A minibinder against acyl-homoserine-lactone synthase

The target is acyl-homoserine-lactone synthase from Paracoccaceae.

Target sequence: MIRYVYAHELDKHPRLVDEMFKDRARQFRDRMKWDVHVDENGWERDQYDPLGPLYIIYEREDGSHGGSGRLMPTTGRTMIGEHFSHLTDGVVISSPTIWEITRFCVSPSVRSAREAMHITTSLLLAGIDAGLRFGVEFYVAVFDEPMLRVYRSLDFAPDVMGAAGEGRKRICAGIWPCTEEVRDKMARRVAEHEQIAAAARELEFAIAA

Starting binder sequence: MFKQRIHETESGKKILFILMTLDGSDDFDPENIRVLALNTDGVDPGVYTVRREGDYVVVTDKNGKEYRVPIR

A model of the two together, with the target as the first chain:
Amino acid sequence: MIRYVYAHELDKHPRLVDEMFKDRARQFRDRMKWDVHVDENGWERDQYDPLGPLYIIYEREDGSHGGSGRLMPTTGRTMIGEHFSHLTDGVVISSPTIWEITRFCVSPSVRSAREAMHITTSLLLAGIDAGLRFGVEFYVAVFDEPMLRVYRSLDFAPDVMGAAGEGRKRICAGIWPCTEEVRDKMARRVAEHEQIAAAARELEFAIAA
Amino acid sequence: MFKQRIHETESGKKILFILMTLDGSDDFDPENIRVLALNTDGVDPGVYTVRREGDYVVVTDKNGKEYRVPIR
Repeated sequence: MIRYVYAHELDKHPRLVDEMFKDRARQFRDRMKWDVHVDENGWERDQYDPLGPLYIIYEREDGSHGGSGRLMPTTGRTMIGEHFSHLTDGVVISSPTIWEITRFCVSPSVRSAREAMHITTSLLLAGIDAGLRFGVEFYVAVFDEPMLRVYRSLDFAPDVMGAAGEGRKRICAGIWPCTEEVRDKMARRVAEHEQIAAAARELEFAIAA
Repeated sequence: MFKQRIHETESGKKILFILMTLDGSDDFDPENIRVLALNTDGVDPGVYTVRREGDYVVVTDKNGKEYRVPIR
């Protein structure tokens, strides 16, 4: 189930919030080796979390955190503008109709690749739905280049505005349209991956990735 | 559909143009597109005219400066 949680309402979801910030630490510090801050409770947060973002959170059937993303308007401070402006050739992206998505994360506790894809597509659809509700025309994000293959497989590839780095460390800045057509395509992907994940669980066959 | 291009001005400043079709199609005729311009630094972005020249849309600002955005 997808939950939309404003920053000022995080205390209404204590388990999901605790697990989300811990899963961010597992993903971005432990796995990705990013230079991020993790507090005494094991929570990863940055300078953007206090600025009132909108969180999209996938809650699993047992009430655990399955994955999440963080949405911010580009009219305020953004990660791309403050740390990655070289990926947009020095262009400042600031528009009431453009949002930035950051901290996109599937929980490391999700062991099935098929379930991870269902969670991924559900979070992407939730981002598109939020954008359409708020009059967003485009999303921007910085991502690792290998993610282009995942986006292409979903018929959800961005237009790449710029890239930097070499080999395995290459990163991209992308822009995605936020439209009803894109929403409808992603809704079909969500349904497909839901069926795949459900069928794999029912058969109890462990499929090594 | 959309297309985008960063243009450098004579002063070295960069402007990003985004062209969007109104109906989601690949028809970039001037009547079927709108323009979003970013990084204009206080220039009113709401006054752009457009025309099509083959594989380009030409965006013209309020001062008559032209910017070519490829649509292929």

All structures and changes in binding described here are computed predictions, not measurements.

The first mutant carries R34E. In the starting design, which serves as the current lead, Arg34 on the binder's third strand forms a salt bridge with the target's Glu137. Modelled in complex with the target, the mutant appears to be a weaker binder. Glu34 puts a negative charge next to Glu137, so an attraction has probably become a repulsion. A new contact between the binder's Leu36 and the target's Phe138 does not make up for it.

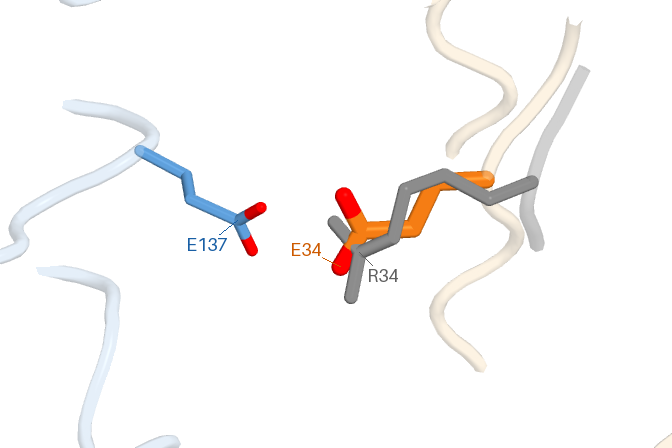
R34E beside the target's Glu137, with the old side chain in gray, the new one in orange and the target in blue. Here and below, any dashes link polar atoms that lie close in one sampled model; the discussion ignores those that don't recur across predictions.

L16K alters the binder's second strand, where Leu16 rests against the target's Val91. Once it is introduced, predicted binding becomes far weaker. The mutant has no reliable placement on the target, so its contacts cannot be read. A likely cause is the cost of taking a charged group out of water and setting it against a nonpolar surface.

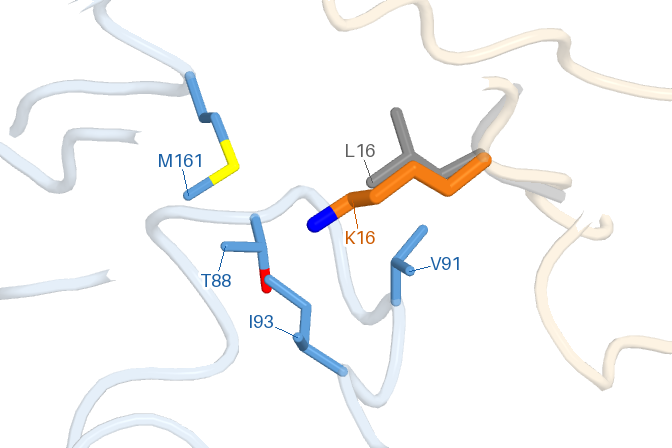
L16K, laid onto the earlier design's pose, with the target's Thr88, Val91, Ile93 and Met161.

L16F replaces the same leucine, the partner of the target's Val91, with an aromatic residue. The computed result is much weaker binding, again without a dependable structure of the complex. Since phenylalanine is nonpolar and fails as lysine does, the position seems to need leucine's size and shape as well as its hydrophobicity.

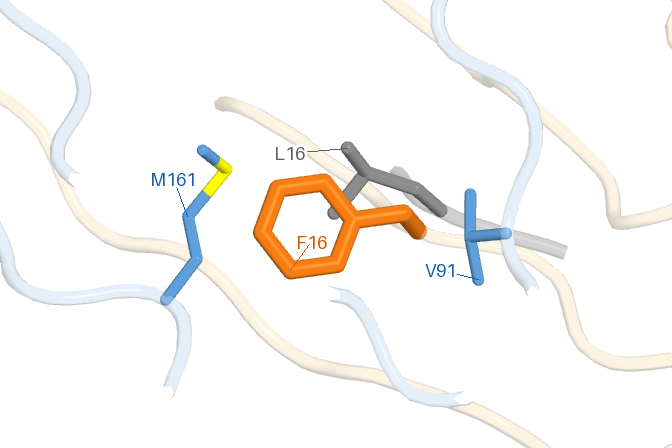
L16F with the target's Val91 and Met161.

The next mutant combines F2W and L38W. The binder's Phe2, on the first strand, lies against the target's Phe138, Asp159, Ile175 and Pro177, while its Leu38, on the third, meets the target's Ile93. With both mutations, the binder is expected to bind far less tightly, and its position on the target is uncertain. Tryptophan may be too bulky at one site or both, but the two effects cannot be separated.

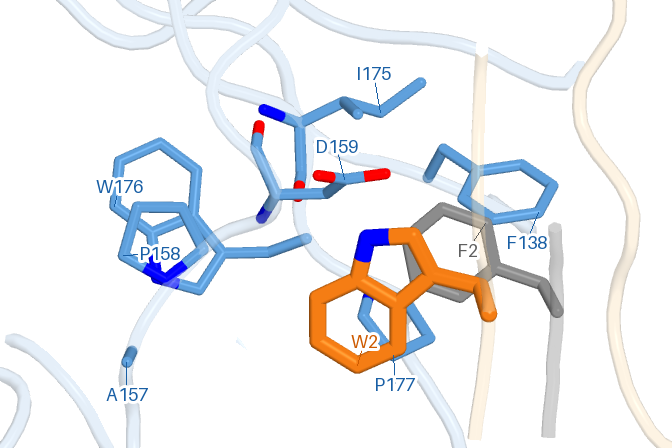
F2W among target residues including Phe138, Asp159, Ile175 and Pro177.

Q4F and L16E also come together. The binder's Gln4, on the first strand, forms a hydrogen bond with the target's Asp159, and its Leu16 touches the target's Val91. In the prediction this mutant falls far short of the current lead, and no trustworthy complex emerges. A charge at position 16 could be enough, judging by L16K, though the loss of glutamine's hydrogen bond may contribute.

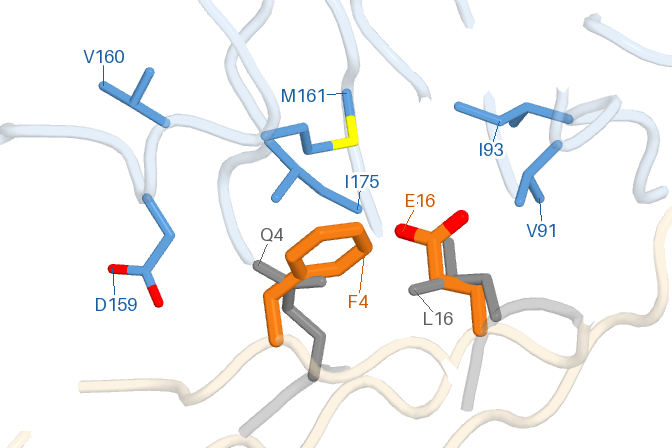
Q4F and L16E with target residues including Val91, Ile93, Asp159 and Met161.

M20H changes a methionine on the binder's second strand that lies across the target's Glu137 and Phe138. The mutant is predicted to associate less readily than the current lead. His20 stays against Phe138 and forms a hydrogen bond with Glu137. Elsewhere, the binder's Leu36 reaches Phe138, while its Asn39 leaves the target's Val91. The short, rigid ring may fit less well than a flexible chain, despite the added hydrogen bond.

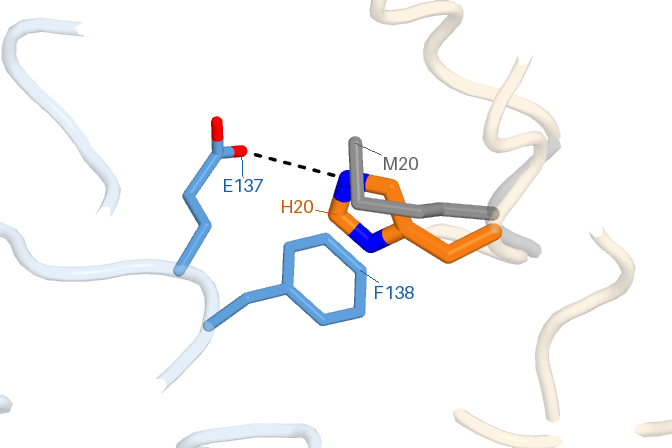
M20H beside the target's Glu137 and Phe138.

K14H also falls on the second strand, where the binder's Lys14 leans on the target's Asp89 and forms a salt bridge with it. In the modelled complex the mutant appears to be a stronger binder, and it becomes the current lead. His14 still touches Asp89 but now hydrogen-bonds to its backbone. The binder's Ile6 and Asn39 lose contact with the target's Val91, and Asn39 gains a backbone-to-backbone hydrogen bond with the target's Val92. Bonds to the main chain may hold this target loop better than a salt bridge from a flexible lysine does.

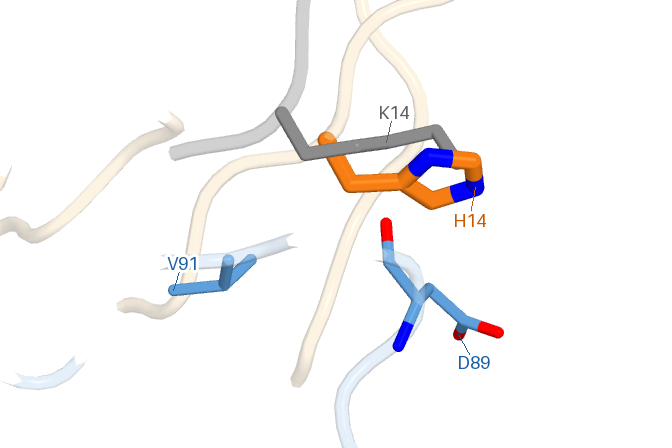
K14H with the target's Asp89 and Val91.

L36F enlarges a leucine on the binder's third strand that only grazes the target's Ser95 and Ile98. With the mutation in place, the design becomes a far weaker binder in the prediction, and its bound arrangement is left in doubt. The ring may simply not fit, since light contact need not mean that there is room to spare.

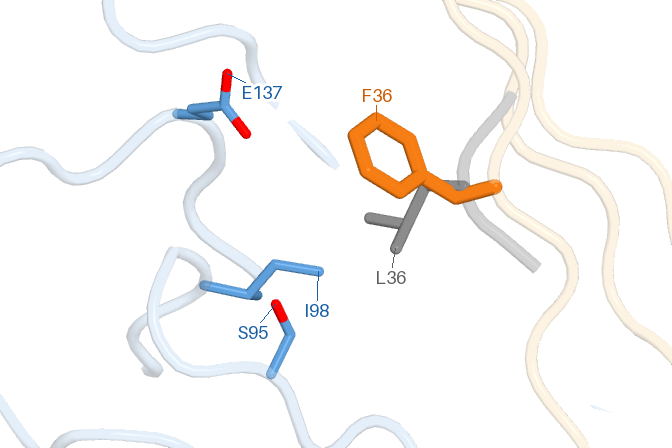
L36F, laid onto the earlier design's pose, with the target's Ser95, Ile98 and Glu137.

V43N lies in a binder loop, where Val43 has no lasting contact with the target. The calculation gives tighter binding, and this mutant, which retains K14H, becomes the current lead. Asn43 merely brushes the target's Ser94. A polar side chain may suit this peripheral position better than valine, but so faint a contact does not explain the gain.

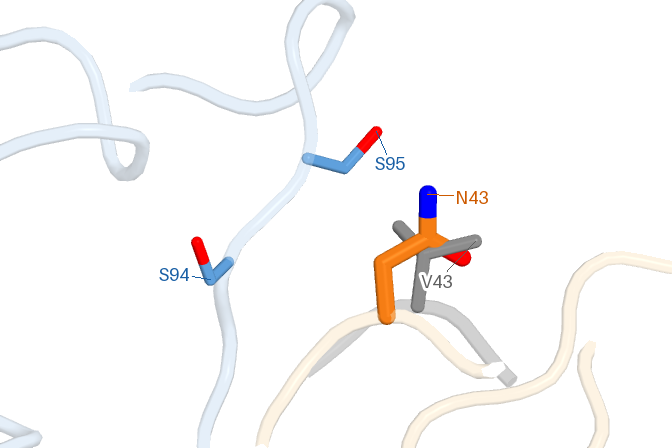
V43N near the target's Ser94 and Ser95.

M20R returns to the binder's Met20, which in the current lead rests on the target's Phe138. The mutant is expected to bind about as tightly, and the lead is unchanged. Arg20 keeps the Phe138 contact and adds a salt bridge to the target's Glu137. The binder's Gln4, Leu16 and Ile18 also gain contacts with the target's Met161, Ile93 and Ile175, respectively. These additions bring no evident benefit, perhaps because stripping water from the charged groups offsets them.

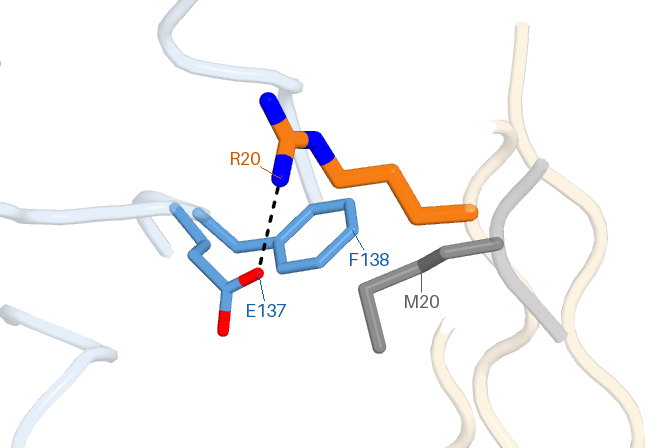
M20R beside the target's Glu137 and Phe138.

D41E lengthens an acidic residue in a binder loop, where Asp41 just reaches the target's Val92. By prediction, the mutant performs like the current lead, and it is not kept. Glu41 makes the same marginal contact with the same charge, which plausibly accounts for the lack of effect.

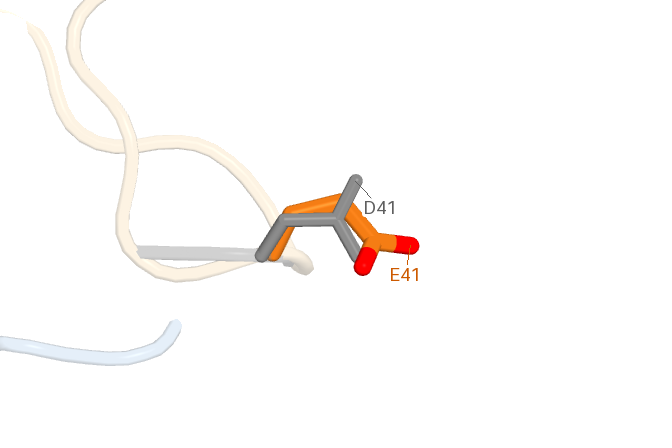
D41E, with no target residue close enough to be drawn.

M20R and D41E are then made together, replacing the methionine on the target's Phe138 and the aspartate near its Val92. This mutant is predicted to associate more readily than the current lead and takes its place. Arg20 again touches Phe138 and pairs with the target's Glu137, while Glu41 has no persistent contact. The binder's Arg34 now also packs against Glu137, and its Thr40 against the target's Val91. Neither mutation helps alone, so the gain belongs to the pair, possibly through a small adjustment in how the binder sits.

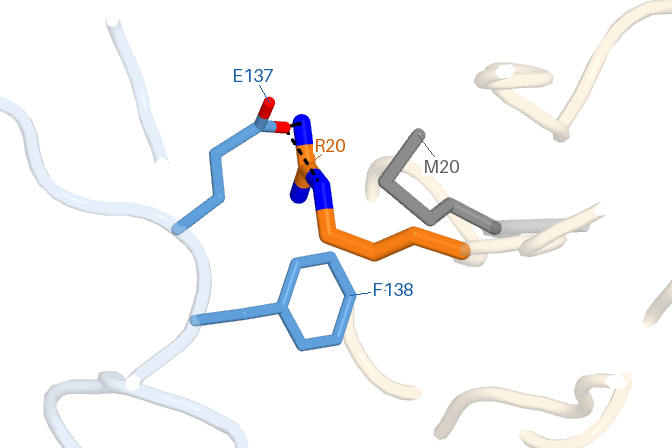
M20R in the double mutant, with the target's Glu137 and Phe138.

F2V and L38I introduce two beta-branched residues. The binder's Phe2 contacts the target's Phe138, Asp159, Ile175 and Pro177, and its Leu38 contacts the target's Ile93. Modelled with the target, the mutant looks a much weaker binder. Val2 loses Asp159 but keeps the other partners, and Ile38 touches the target's Val91 as well as Ile93. The binder's Thr40 leaves Val91, while its Arg20 and Leu36 reach the target's Thr179 and Ile98. Valine probably covers the nonpolar patch less fully than a ring does, although L38I may share the blame.

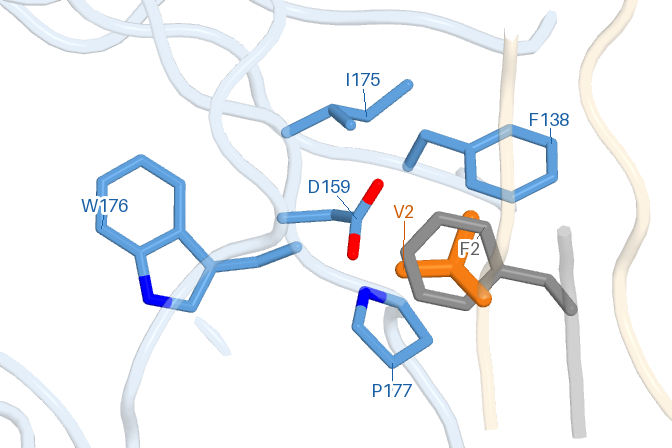
F2V with the target's Phe138, Asp159, Ile175, Trp176 and Pro177.

The next mutant pairs Q4V with H14K. The binder's Gln4 now lies against the target's Asp159 and Met161 and hydrogen-bonds to Asp159 and the backbone of Val160, while the binder's His14 bonds to the backbone of the target's Asp89. Once both are replaced, predicted binding becomes far weaker. Val4 touches the target's Asp159 and Ile175 and has a backbone hydrogen bond to Asp159, but none to Val160. Lys14 regains its salt bridge, the binder's Asn39 loses its bond to the target's Val92, and the binder's Arg34 no longer packs against the target's Glu137. Losing hydrogen bonds to the target's main chain in two regions is a plausible cause.

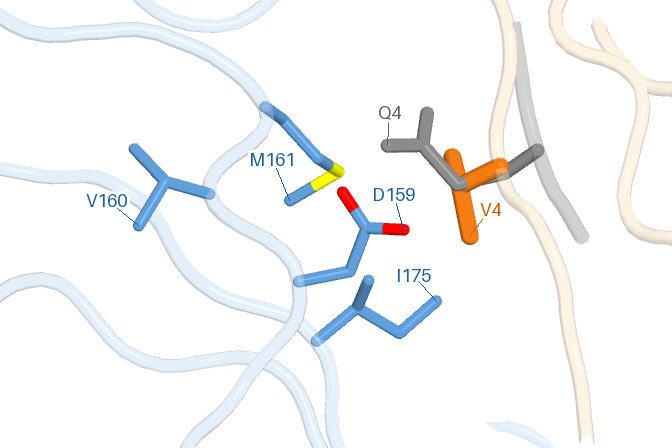
Q4V with the target's Asp159, Val160, Met161 and Ile175.

I18L exchanges isomers on the binder's second strand, where Ile18 sits against the target's Phe138 and Ile175. Binding is computed to be weaker. Leu18 keeps both partners, and the binder's Leu36 gains the target's Ile98, so the contacts do not explain the loss. Isoleucine's branching may fit more closely or support the strand better.

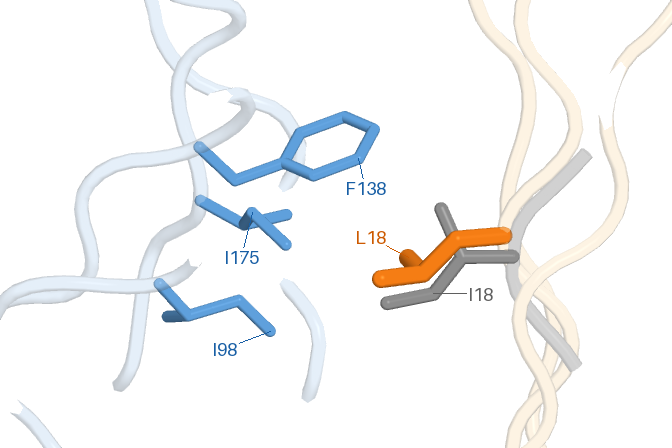
I18L with the target's Ile98, Phe138 and Ile175.

R34Y replaces the binder's Arg34, which both packs against the target's Glu137 and forms a salt bridge with it. With this mutation the binder is expected to bind less tightly. Tyr34 hardly reaches Glu137, and the binder's Thr40 parts from the target's Val91. Taken with R34E, this suggests that the positive charge is useful in itself, since a neutral replacement also falls short.

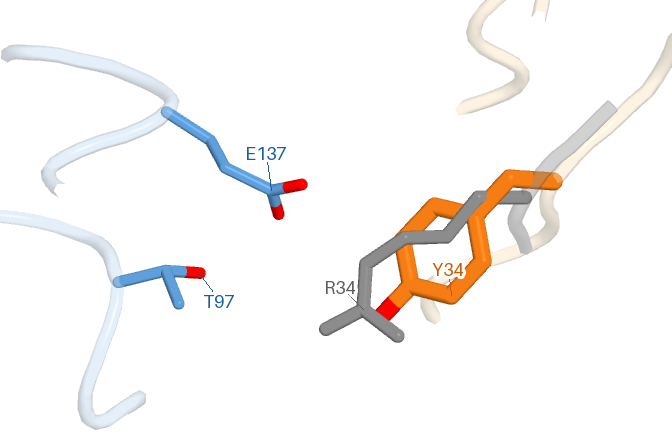
R34Y near the target's Thr97 and Glu137.

F2I and R20Q change two binder residues that share the target's Phe138. Phe2 also touches the target's Asp159, Ile175 and Pro177, and Arg20 pairs with its Glu137. The mutant is predicted to perform far below the current lead. Ile2 trades Asp159 for the target's Trp176. Gln20 stays on Phe138 without the salt bridge, and the binder's Arg34 stops packing against Glu137. Loss of the ring may matter more, given that uncharged methionine is tolerated at position 20, but neither mutation is tested alone.

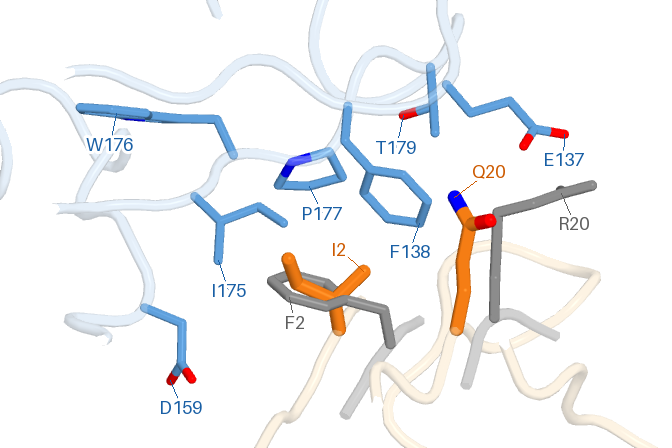
F2I and R20Q with target residues including Glu137, Phe138, Ile175 and Pro177.

H14K, now by itself, restores lysine in place of the binder's histidine that bonds to the backbone of the target's Asp89. In the model, the mutant associates less readily than the current lead. Lys14 forms a salt bridge with Asp89 instead of the backbone bond, and the binder's Ile6 shifts from the target's Thr88 to Asp89. The result agrees with K14H and suggests that the backbone bond is worth more here. As this loss is smaller than that of the double mutant with Q4V, it also implies that Gln4 contributes.

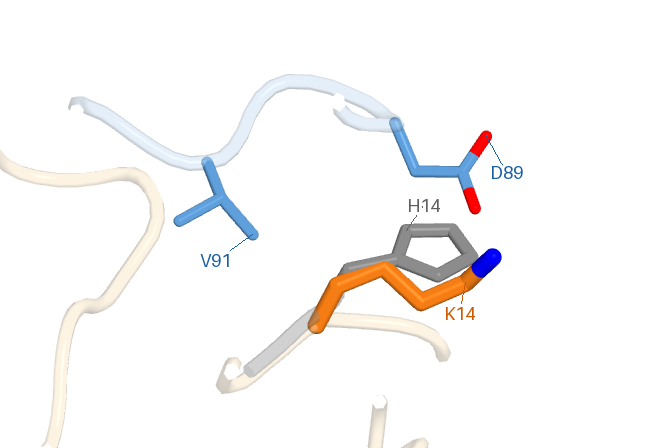
H14K with the target's Asp89 and Val91.

The best design overall carries K14H, M20R, D41E and V43N. It is predicted to bind far better than the starting design, and its interface is modelled with confidence.

Final binder sequence: MFKQRIHETESGKHILFILRTLDGSDDFDPENIRVLALNTEGNDPGVYTVRREGDYVVVTDKNGKEYRVPIR

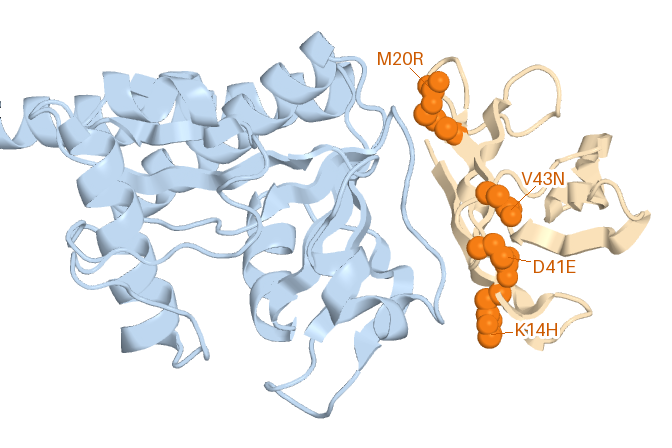
The whole final complex, with the target in pale blue, the binder in pale orange and the side chains that differ from the start as orange spheres.

The predictions favor a binder that covers two nonpolar areas of this target with closely fitted side chains. The binder's Phe2 and Ile18 lie on the strand surface around the target's Phe138 and Ile175, while its Leu16 and Leu38 meet the target's loop residues Val91 and Ile93. Around these, the predictions favor hydrogen bonds to the target's main chain: from the binder's Gln4 to Val160, from its His14 to Asp89, and from the backbone of its Asn39 to Val92. The target's Glu137 is best met by arginine at binder position 34. A second arginine at 20 helps when accompanied by glutamate at 41, and asparagine is preferred to valine at 43, although neither loop residue has a clear role in contact.

The changes to avoid in the binder, by the same predictions, are a charge or an aromatic ring at 16, phenylalanine at 36, leucine at 18, histidine at 20, lysine at 14 and loss of the positive charge at 34. Phe2, Gln4 and Leu38 are also best retained, since every mutant that replaces one of them is predicted to bind far more weakly, although each of those mutants carries two mutations.